User: The target is an RNA methyltransferase from Bacteroidota, possibly a single domain of it.

Target sequence: MKKLILDELNRKTTEEFKQAAKKPVIIILDNIRSLHNIGAVFRTADAFLIQKIYLCGITACPPHKEIRKTALGATETVEWEYREDVMQLLKELKEQSVCTIALEQTEGSVMLQDFTLKPDTVYALIFGNEVKGVQQSVVDNCDAVIEIPQEGTKHSLNVSVSAGIAMWDFYRKIAQL

Starting minibinder sequence: REEFREELLEITEQGPLDDEQELEAFRLMREAAAEAAAENGGNEEIYREYSEEYSEIFEEYWRQQEEAEQ

Co-folded model of the target and the binder:
């Protein structure tokens, strides 16, 4: 098998991205500390046609040079909005019939691979602080909690990696609807 | 806004912030950067420069908190 060169990839232009139908997936970053992680999430969201990113609490926003280093222009394509109060955001999303899901290790969580998507439903995936995780109040007020199974030596995955795994899984599942 | 930058440094040097104190400091940082940009005709580069300076203070603060916890 031969590696493709850049000209063979047929990636969208910014304008083509803006015109493309987005997947019914929203990403919520609540209290993310690392600028590197924020930019990585933007880049991944661009790749999978994510509908929107909400940046909450202490999460920094574009424009920012350290975000740009990992986002590689995705802050100019992926729609995003700052919302200081994630709990108010959750209330608004629920009023819009968006299914809210916390990515967290909890009792009673559903493993990511076992979570089944419904057609005609928008999903919001909430990721939390690199040290503290998703706030308990957010967990308590989401429609579901999903966990990525792990068997290694570490307690958790890097948040941008967790977001990437979750976005790919939802992207794949939506393609099968 | 050297005045706010010095205030933020003082706050972070006094010890660990709780979640509410972190959010308040972050809010003040965003307001200071936005105000600086507004004083310069809404200049986005000015906003970016100020927000980057303040973010570096936060990153150093969090790094020090992790080291103090050993």
């Amino acid at each position: 098998m031969k590696k493709l060169i850049l000209d063979e990839l047929n990636r969208k232009t910014t304008e083509e991205f803006k015109q493309a139908a987005k997947k019914p997936v929203i990403i919520i970053l609540d209290n993310i500390r690392s600028l590197h992680n924020i930019g990585a999430v933007f880049r991944t969201a661009d790749a999978f046609l994510i509908q929107k990113i909400y940046l909450c609490g202490i999460t920094a926003c574009p424009p920012h040079k350290e975000i740009r280093k990992t986002a590689l222009g995705a802050t100019e394509t992926v729609e995003w909005e700052y919302r200081e109060d994630v709990m108010q955001l959750l209330k608004e999303l629920k009023e819009q019939s968006v299914c809210t899901i916390a990515l967290e290790q909890t009792e009673g969580s559903v493993m990511l691979q076992d979570f089944t998507l419904k057609p005609d439903t928008v999903y919001a995936l909430i990721f939390g602080n690199e040290v503290k995780g998703v706030q308990q109040s957010v967990v308590d007020n989401c429609d579901a909690v999903i966990e990525i199974p792990q068997e290694g030596t570490k307690h958790s995955l890097n948040v941008s990696v967790s977001a990437g795994i979750a976005m790919w899984d939802f992207y794949r599942k939506i393609a099968q609807l | 806004r050297e005045e706010f930058r010095e205030e933020l440094l003082e706050i972070t040097e006094q010890g660990p912030l709780d979640d509410e104190q972190e959010l308040e400091a972050f809010r003040l940082m965003r307001e200071a950067a936005a105000e600086a940009a507004a004083e310069n005709g809404g200049n986005e580069e000015i906003y970016r420069e100020y927000s980057e300076e303040y973010s570096e203070i936060f990153e150093e603060y969090w790094r020090q908190q992790e080291e103090a916890e050993q």

Reply: All structures and outcomes here are computed rather than measured, with each effect drawn from comparing predicted interfaces.

User: What is the predicted effect of the binder mutation Arg30→Val on binding?

Reply: Negative. Position 30 lies in the binder's second helix, but neither version can be placed reliably on the target, so contacts cannot explain the loss. The starting design remains the running best.

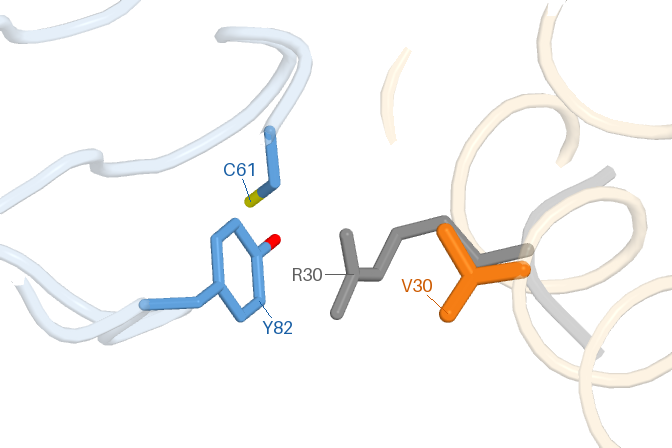
Arg30→Val near target Cys61 and Tyr82, with the old side chain gray, the new one orange and target residues blue. Each close-up shows one of several predicted models, with close polar atoms joined by dashes; a bond that most other predictions lack is treated as absent in the text.

User: If Leu23→Phe/Glu59→Phe went into the binder, would the complex be more or less stable?

Reply: Less stable, by prediction. Aromatic rings enter helices 2 and 3 without establishing a clear binding mode, and their effects cannot be separated.

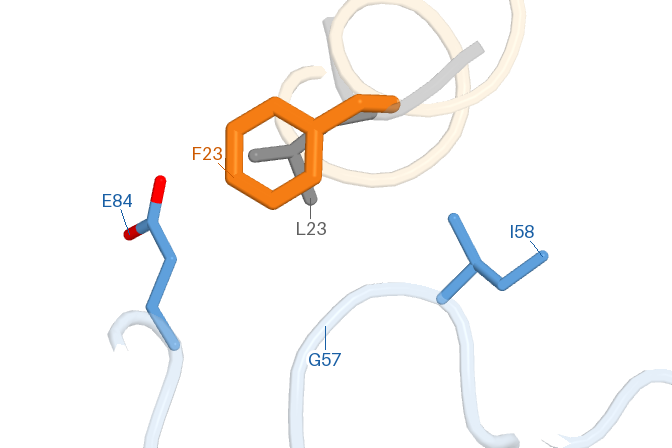
Leu23→Phe near target Gly57, Ile58 and Glu84.

User: True or false: Glu52→Leu costs the binder some binding.

Reply: True, predicted binding falls. An acid in helix 3 becomes hydrophobic, but its partners on the target are uncertain both before and after.

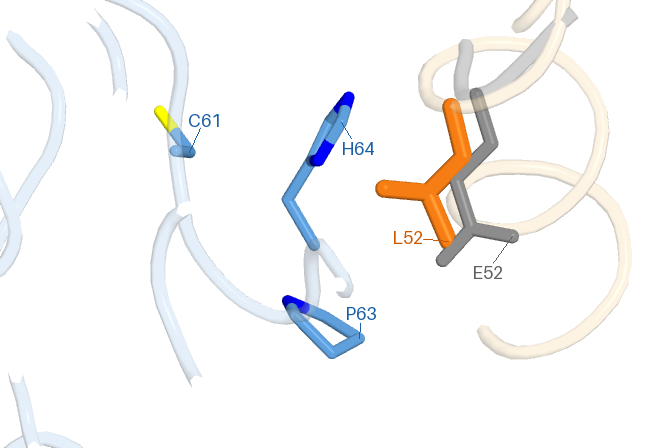
Glu52→Leu near target Cys61, Pro63 and His64, with the old binder laid onto the new pose.

User: What is your verdict on Leu23→Tyr: a help, a hindrance or neither?

Reply: A predicted hindrance. Both mutants with a large ring at binder position 23 fare worse, which may reflect limited room, though the docking is too uncertain to show a clash.

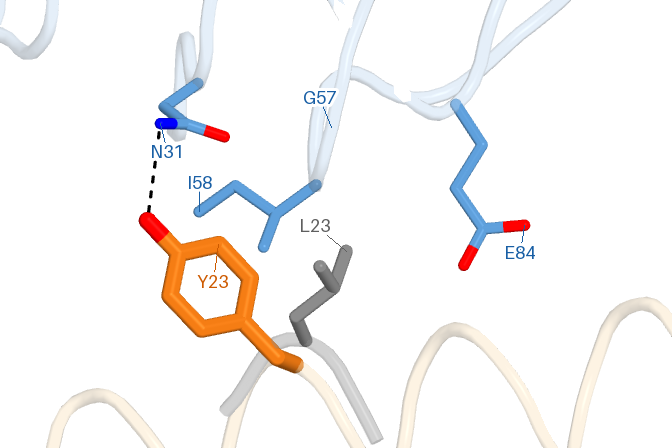
Leu23→Tyr near target Asn31, Gly57, Ile58 and Glu84.

User: What effect is expected from Glu44→Asp?

Reply: Neutral. This helix 3 side chain shortens but keeps its negative charge, and the binder's placement stays unresolved. The mutation is not kept.

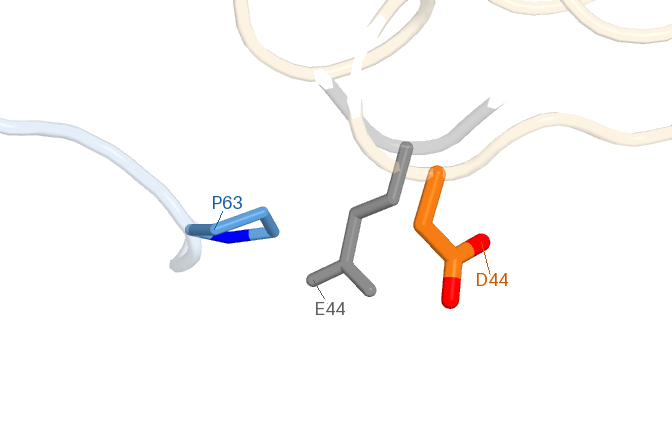
Glu44→Asp near target Pro63.

User: Does Arg27→Lys/Glu52→Asn make the complex more or less stable?

Reply: Less stable, as modelled. Helix 2 keeps a positive charge while helix 3 loses a negative one, but there are no dependable contacts to show which change matters.

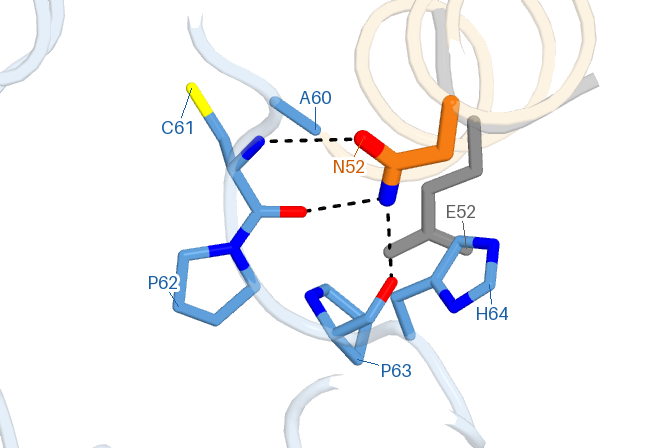
Glu52→Asn near target Ala60 through His64, with the old binder laid onto the new pose.

User: True or false: Glu2→Arg/Ser51→Glu/Glu56→Asp/Ala68→Glu weakens binding.

Reply: True, according to the prediction. A charge reverses in helix 1, while helix 3 gains two acids and has another shortened. With the docking still unsettled, the cause is unclear.

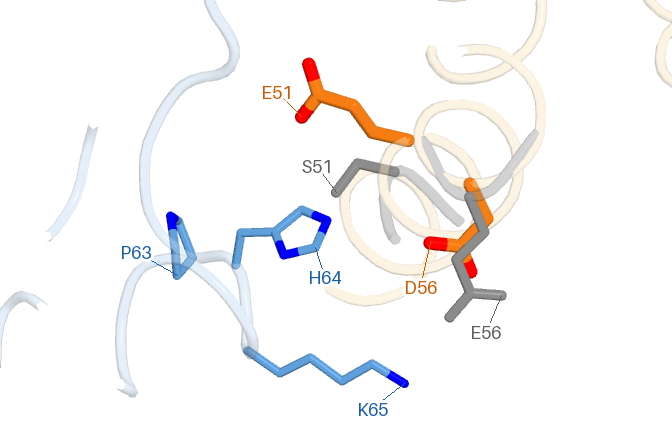
Ser51→Glu/Glu56→Asp near target Pro63, His64 and Lys65.

User: Does Glu22→Tyr/Leu23→His help binding, hinder it or neither?

Reply: It hinders predicted binding. Two neighbors in helix 2 acquire polar rings, again without a trustworthy placement to interpret. The starting design is still the running best.

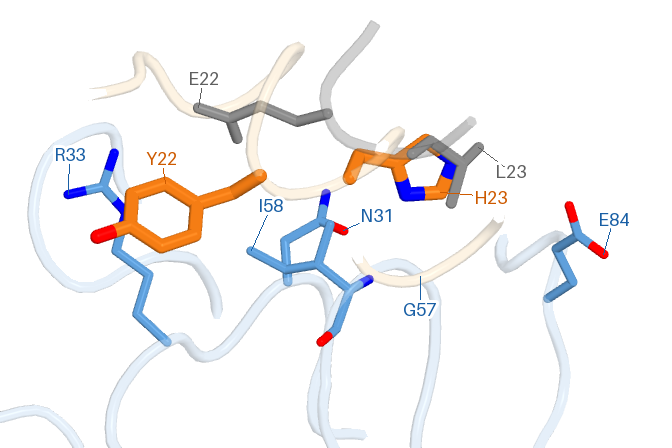
Glu22→Tyr/Leu23→His near target Asn31, Arg33, Gly57, Ile58 and Glu84.

User: What is the computed effect of Arg48→Glu?

Reply: Positive. With arginine at this helix 3 position, the binder has no well-defined placement, and with glutamate it gains one. Glu48 rests against target Pro63 and His64, hydrogen-bonds to the backbone of target Lys65 and forms a salt bridge with target Arg68. This basic patch probably repels arginine and welcomes a carboxylate. The mutant becomes the running best.

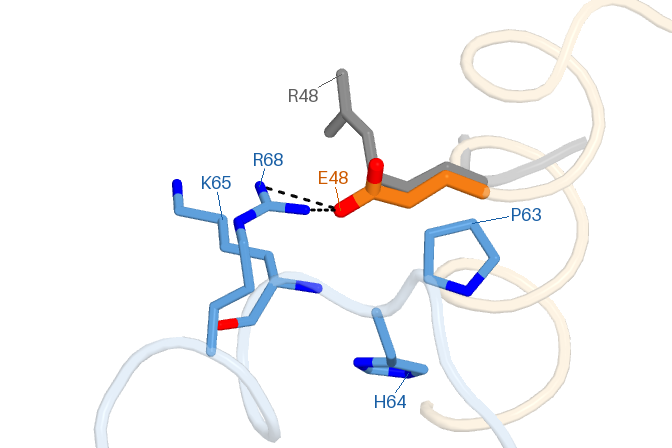
Arg48→Glu near target Pro63, His64, Lys65 and Arg68.

User: With Arg27→Leu/Arg30→Tyr added, is the complex more or less stable?

Reply: Less stable, the prediction says. Both helix 2 arginines form salt bridges with target Glu84, and Arg30 also lies against target Tyr82 and hydrogen-bonds to it. In the mutant, Leu27 touches both target residues but cannot pair charges, and Tyr30 makes no lasting contact. Losing the salt bridges is a plausible cause, and both arginines stay.

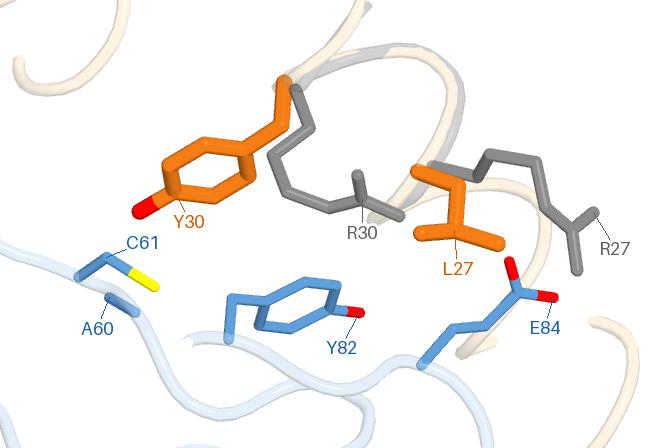
Arg27→Leu/Arg30→Tyr near target Ala60, Cys61, Tyr82 and Glu84.

User: True or false: Met29→Gly/Glu44→Leu sacrifices some binding.

Reply: False; predicted binding improves greatly. Binder position 29, in helix 2, has no persistent target contact either way, and position 44 only grazes target Pro63 as glutamate or leucine. Binder Glu52 even loses a hydrogen bond to the backbone of target Lys65. These contacts do not explain the gain, and neither mutation can be credited alone. Both enter the running best.

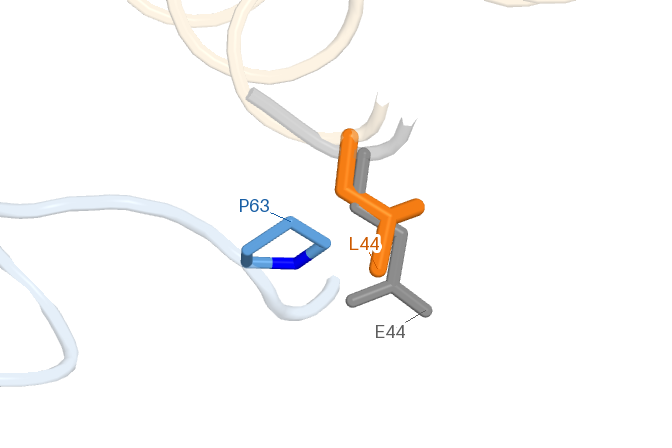
Glu44→Leu near target Pro63.

User: How do you judge Glu52→Val: help, hindrance or neither?

Reply: A help, as computed, and it is carried forward. Valine sits against target His64 and Lys65, as glutamate does. Elsewhere, binder Glu66 gains a salt bridge with target Arg33, while binder Ser55 loses its packing against target His64. A compact nonpolar side chain may suit this spot. Leucine's earlier loss here could reflect either its greater size or the different binder around it.

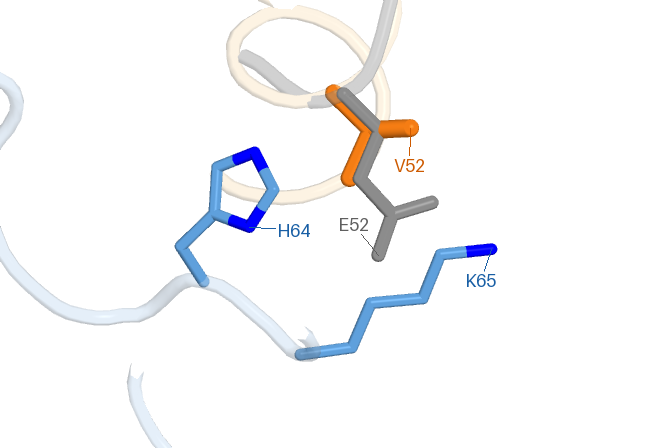
Glu52→Val near target His64 and Lys65.

User: What is the predicted effect of Gln21→Asp/Ala37→Leu/Ser55→Met/Glu59→Gln?

Reply: Positive. In helix 3, Ser55's hydrogen bond to target His64 gives way to a methionine reaching across target Leu35, Ala60 and His64. Binder residue 59 brushes target Leu35 before, and both Arg33 and Leu35 after. Positions 21 and 37 in helix 2 make no consistent contact in either form.

Binder Glu22 and Leu44 also settle against target Ile58 and Pro63, respectively, while binder Phe26 loses contact with target Ala60. Methionine's broader nonpolar contact may contribute, but this mutant does not isolate it. All four mutations join the running best.

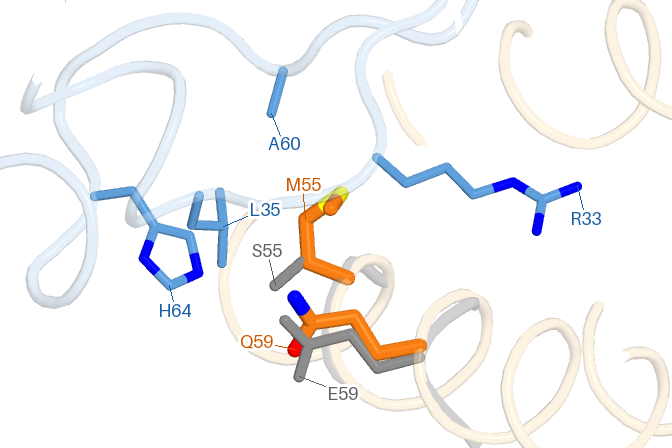
Ser55→Met/Glu59→Gln near target Arg33, Leu35, Ala60 and His64.

User: Would Phe26→Ala leave the complex more or less stable?

Reply: Less stable, as predicted. The helix 2 ring covers target Ile58 and Thr59, whereas alanine reaches only Ile58. Binder Glu22 also trades its contact with target Ile58 for a salt bridge with target Arg33, which apparently does not make up for the reduced packing on this loop. Phe26 stays.

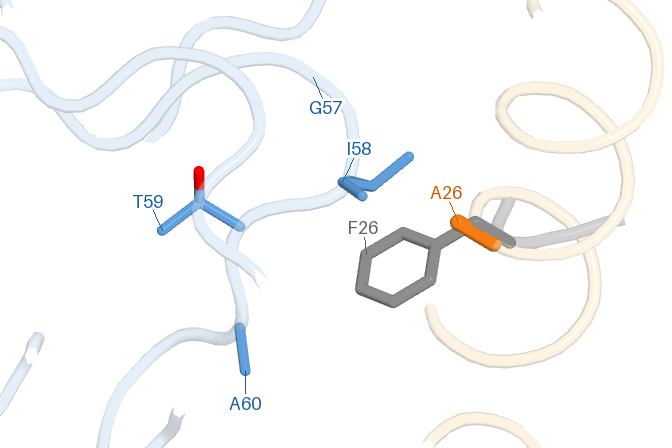
Phe26→Ala near target Gly57, Ile58, Thr59 and Ala60.

User: True or false: Tyr47→Gln gives up some binding.

Reply: True, modelled binding declines. Either side chain at this helix 3 position meets target Pro63, but with glutamine, binder Leu44 no longer packs there. Aromatic rings stack well on proline, so tyrosine may offer a better surface and help seat its neighbor. Tyr47 is retained.

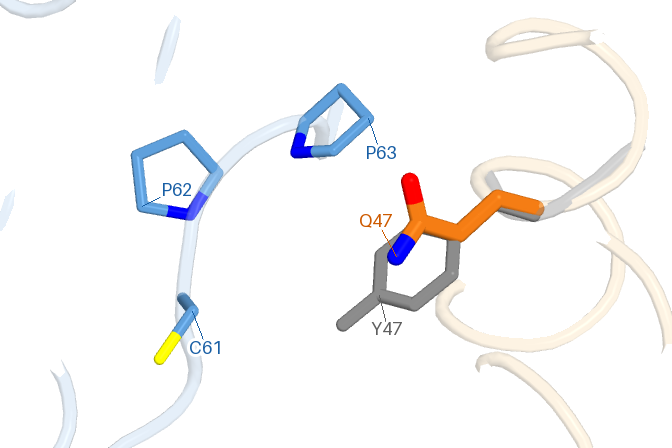
Tyr47→Gln near target Cys61, Pro62 and Pro63.

User: Is Glu13→Ala/Glu24→Gln a help, a hindrance or neither?

Reply: Neither, really, for predicted binding. These positions in helices 1 and 2 have no regular contact with the target before or after, which may be why removing their charges matters little. The running best is unchanged.

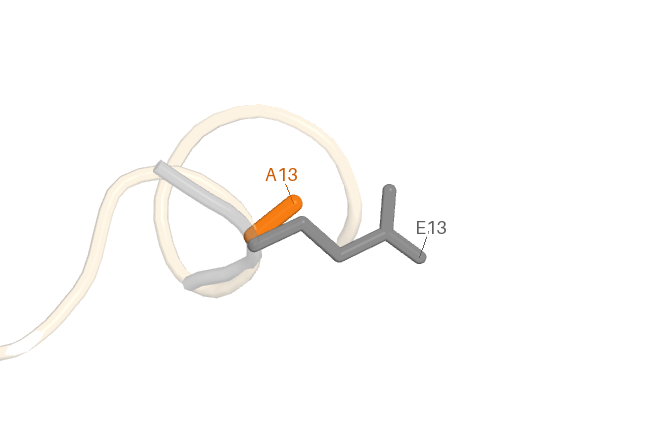
Glu13→Ala, with no target residue close enough to be drawn.

User: Briefly, what effect is expected from Glu22→Tyr/Phe26→Leu/Leu44→Glu/Glu48→Leu?

Reply: Strongly negative. The mutant can no longer be placed reliably. In the running best, Glu22 touches target Ile58, Phe26 covers target Ile58 and Thr59, and Leu44 meets target Pro63. Glu48 supplies the hydrogen bond to target Lys65's backbone and the salt bridge to target Arg68, neither of which a leucine side chain can make. Disturbing both contact helices probably explains the large loss, though the blame cannot be apportioned. None of the four is kept.

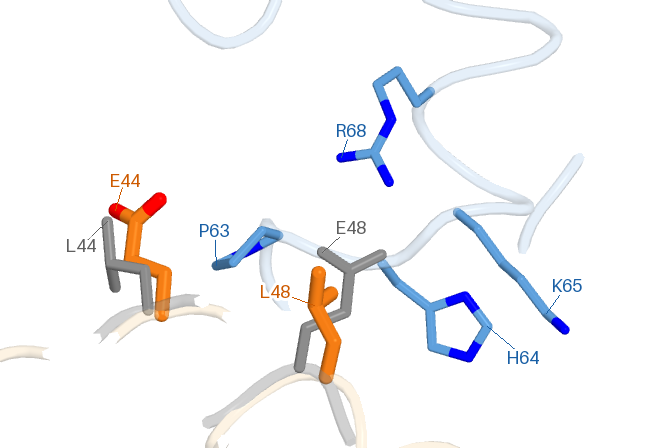
Leu44→Glu/Glu48→Leu near target Pro63, His64, Lys65 and Arg68, with the mutant laid onto the earlier design's pose.

User: If the binder takes Tyr47→Gln/Met55→Ser, is the complex more or less stable?

Reply: Less stable, by prediction, so neither is adopted. Serine hydrogen-bonds to target His64 but gives up methionine's packing across target Leu35, Ala60 and His64. Binder Gln47 still meets target Pro63, while binder Leu44 again loses its hold there. Since Tyr47→Gln is unfavorable alone, the contribution of Met55→Ser remains uncertain.

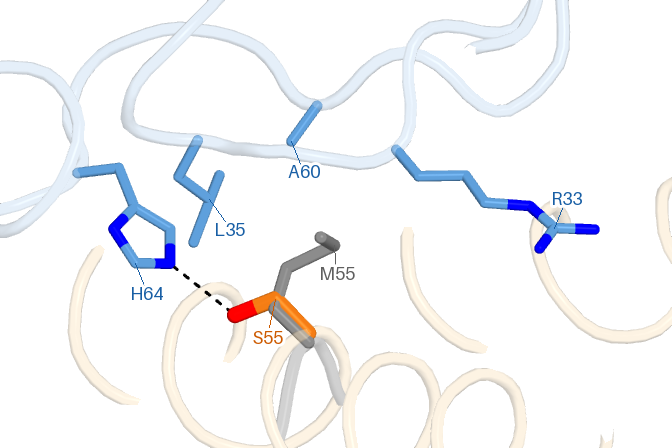
Met55→Ser near target Arg33, Leu35, Ala60 and His64.

User: Which design is best overall?

Reply: The one carrying Gln21→Asp/Met29→Gly/Ala37→Leu/Glu44→Leu/Arg48→Glu/Glu52→Val/Ser55→Met/Glu59→Gln. It is predicted to bind far better than the start, with a confidently modelled interface.

Its sequence: REEFREELLEITEQGPLDDEDELEAFRLGREAAAEALAENGGNLEIYEEYSVEYMEIFQEYWRQQEEAEQ

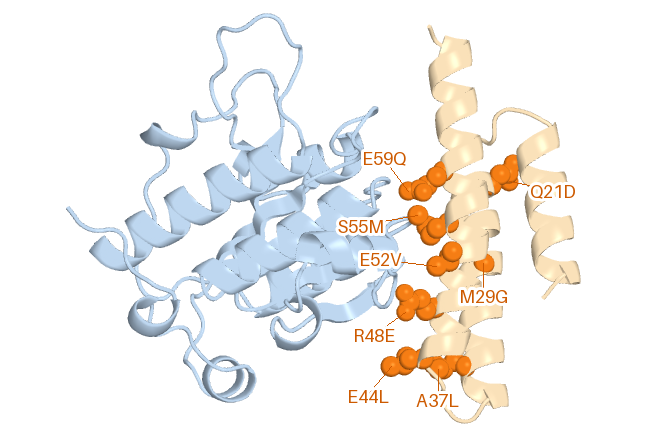
The whole final complex, with the target pale blue, the binder pale orange and side chains that differ from the start as orange spheres.

User: What does this target want from a binder?

Reply: The predictions favor two helices covering the target's loop from Gly57 to His64, with complementary charges around it. On helix 3, the clearest preference is for glutamate at position 48, facing target Arg68 and the backbone of Lys65. Nearby, they favor aromatic Tyr47 against target Pro63 and compact Val52 against target His64 and Lys65. Binder Leu44 and Met55 extend the nonpolar surface, although neither is tested alone.

On helix 2, they favor a ring at position 26 over target Ile58 and Thr59, and arginines at 27 and 30 facing target Glu84 and Tyr82. Binder Leu23 fits against target Gly57 and Glu84, and binder Glu22 against target Ile58. Three untested binder positions complete the modelled interface: Asp19 pairs with target Lys132, Glu66 pairs with target Arg33, and Trp62 lies on target Arg33 and Ile58.

The predictions argue against arginine at binder position 48, removing the rings at 26 or 47, and replacing Arg27 and Arg30 together. Rings at position 23 also look unfavorable, though that evidence comes only from binders whose placement is uncertain.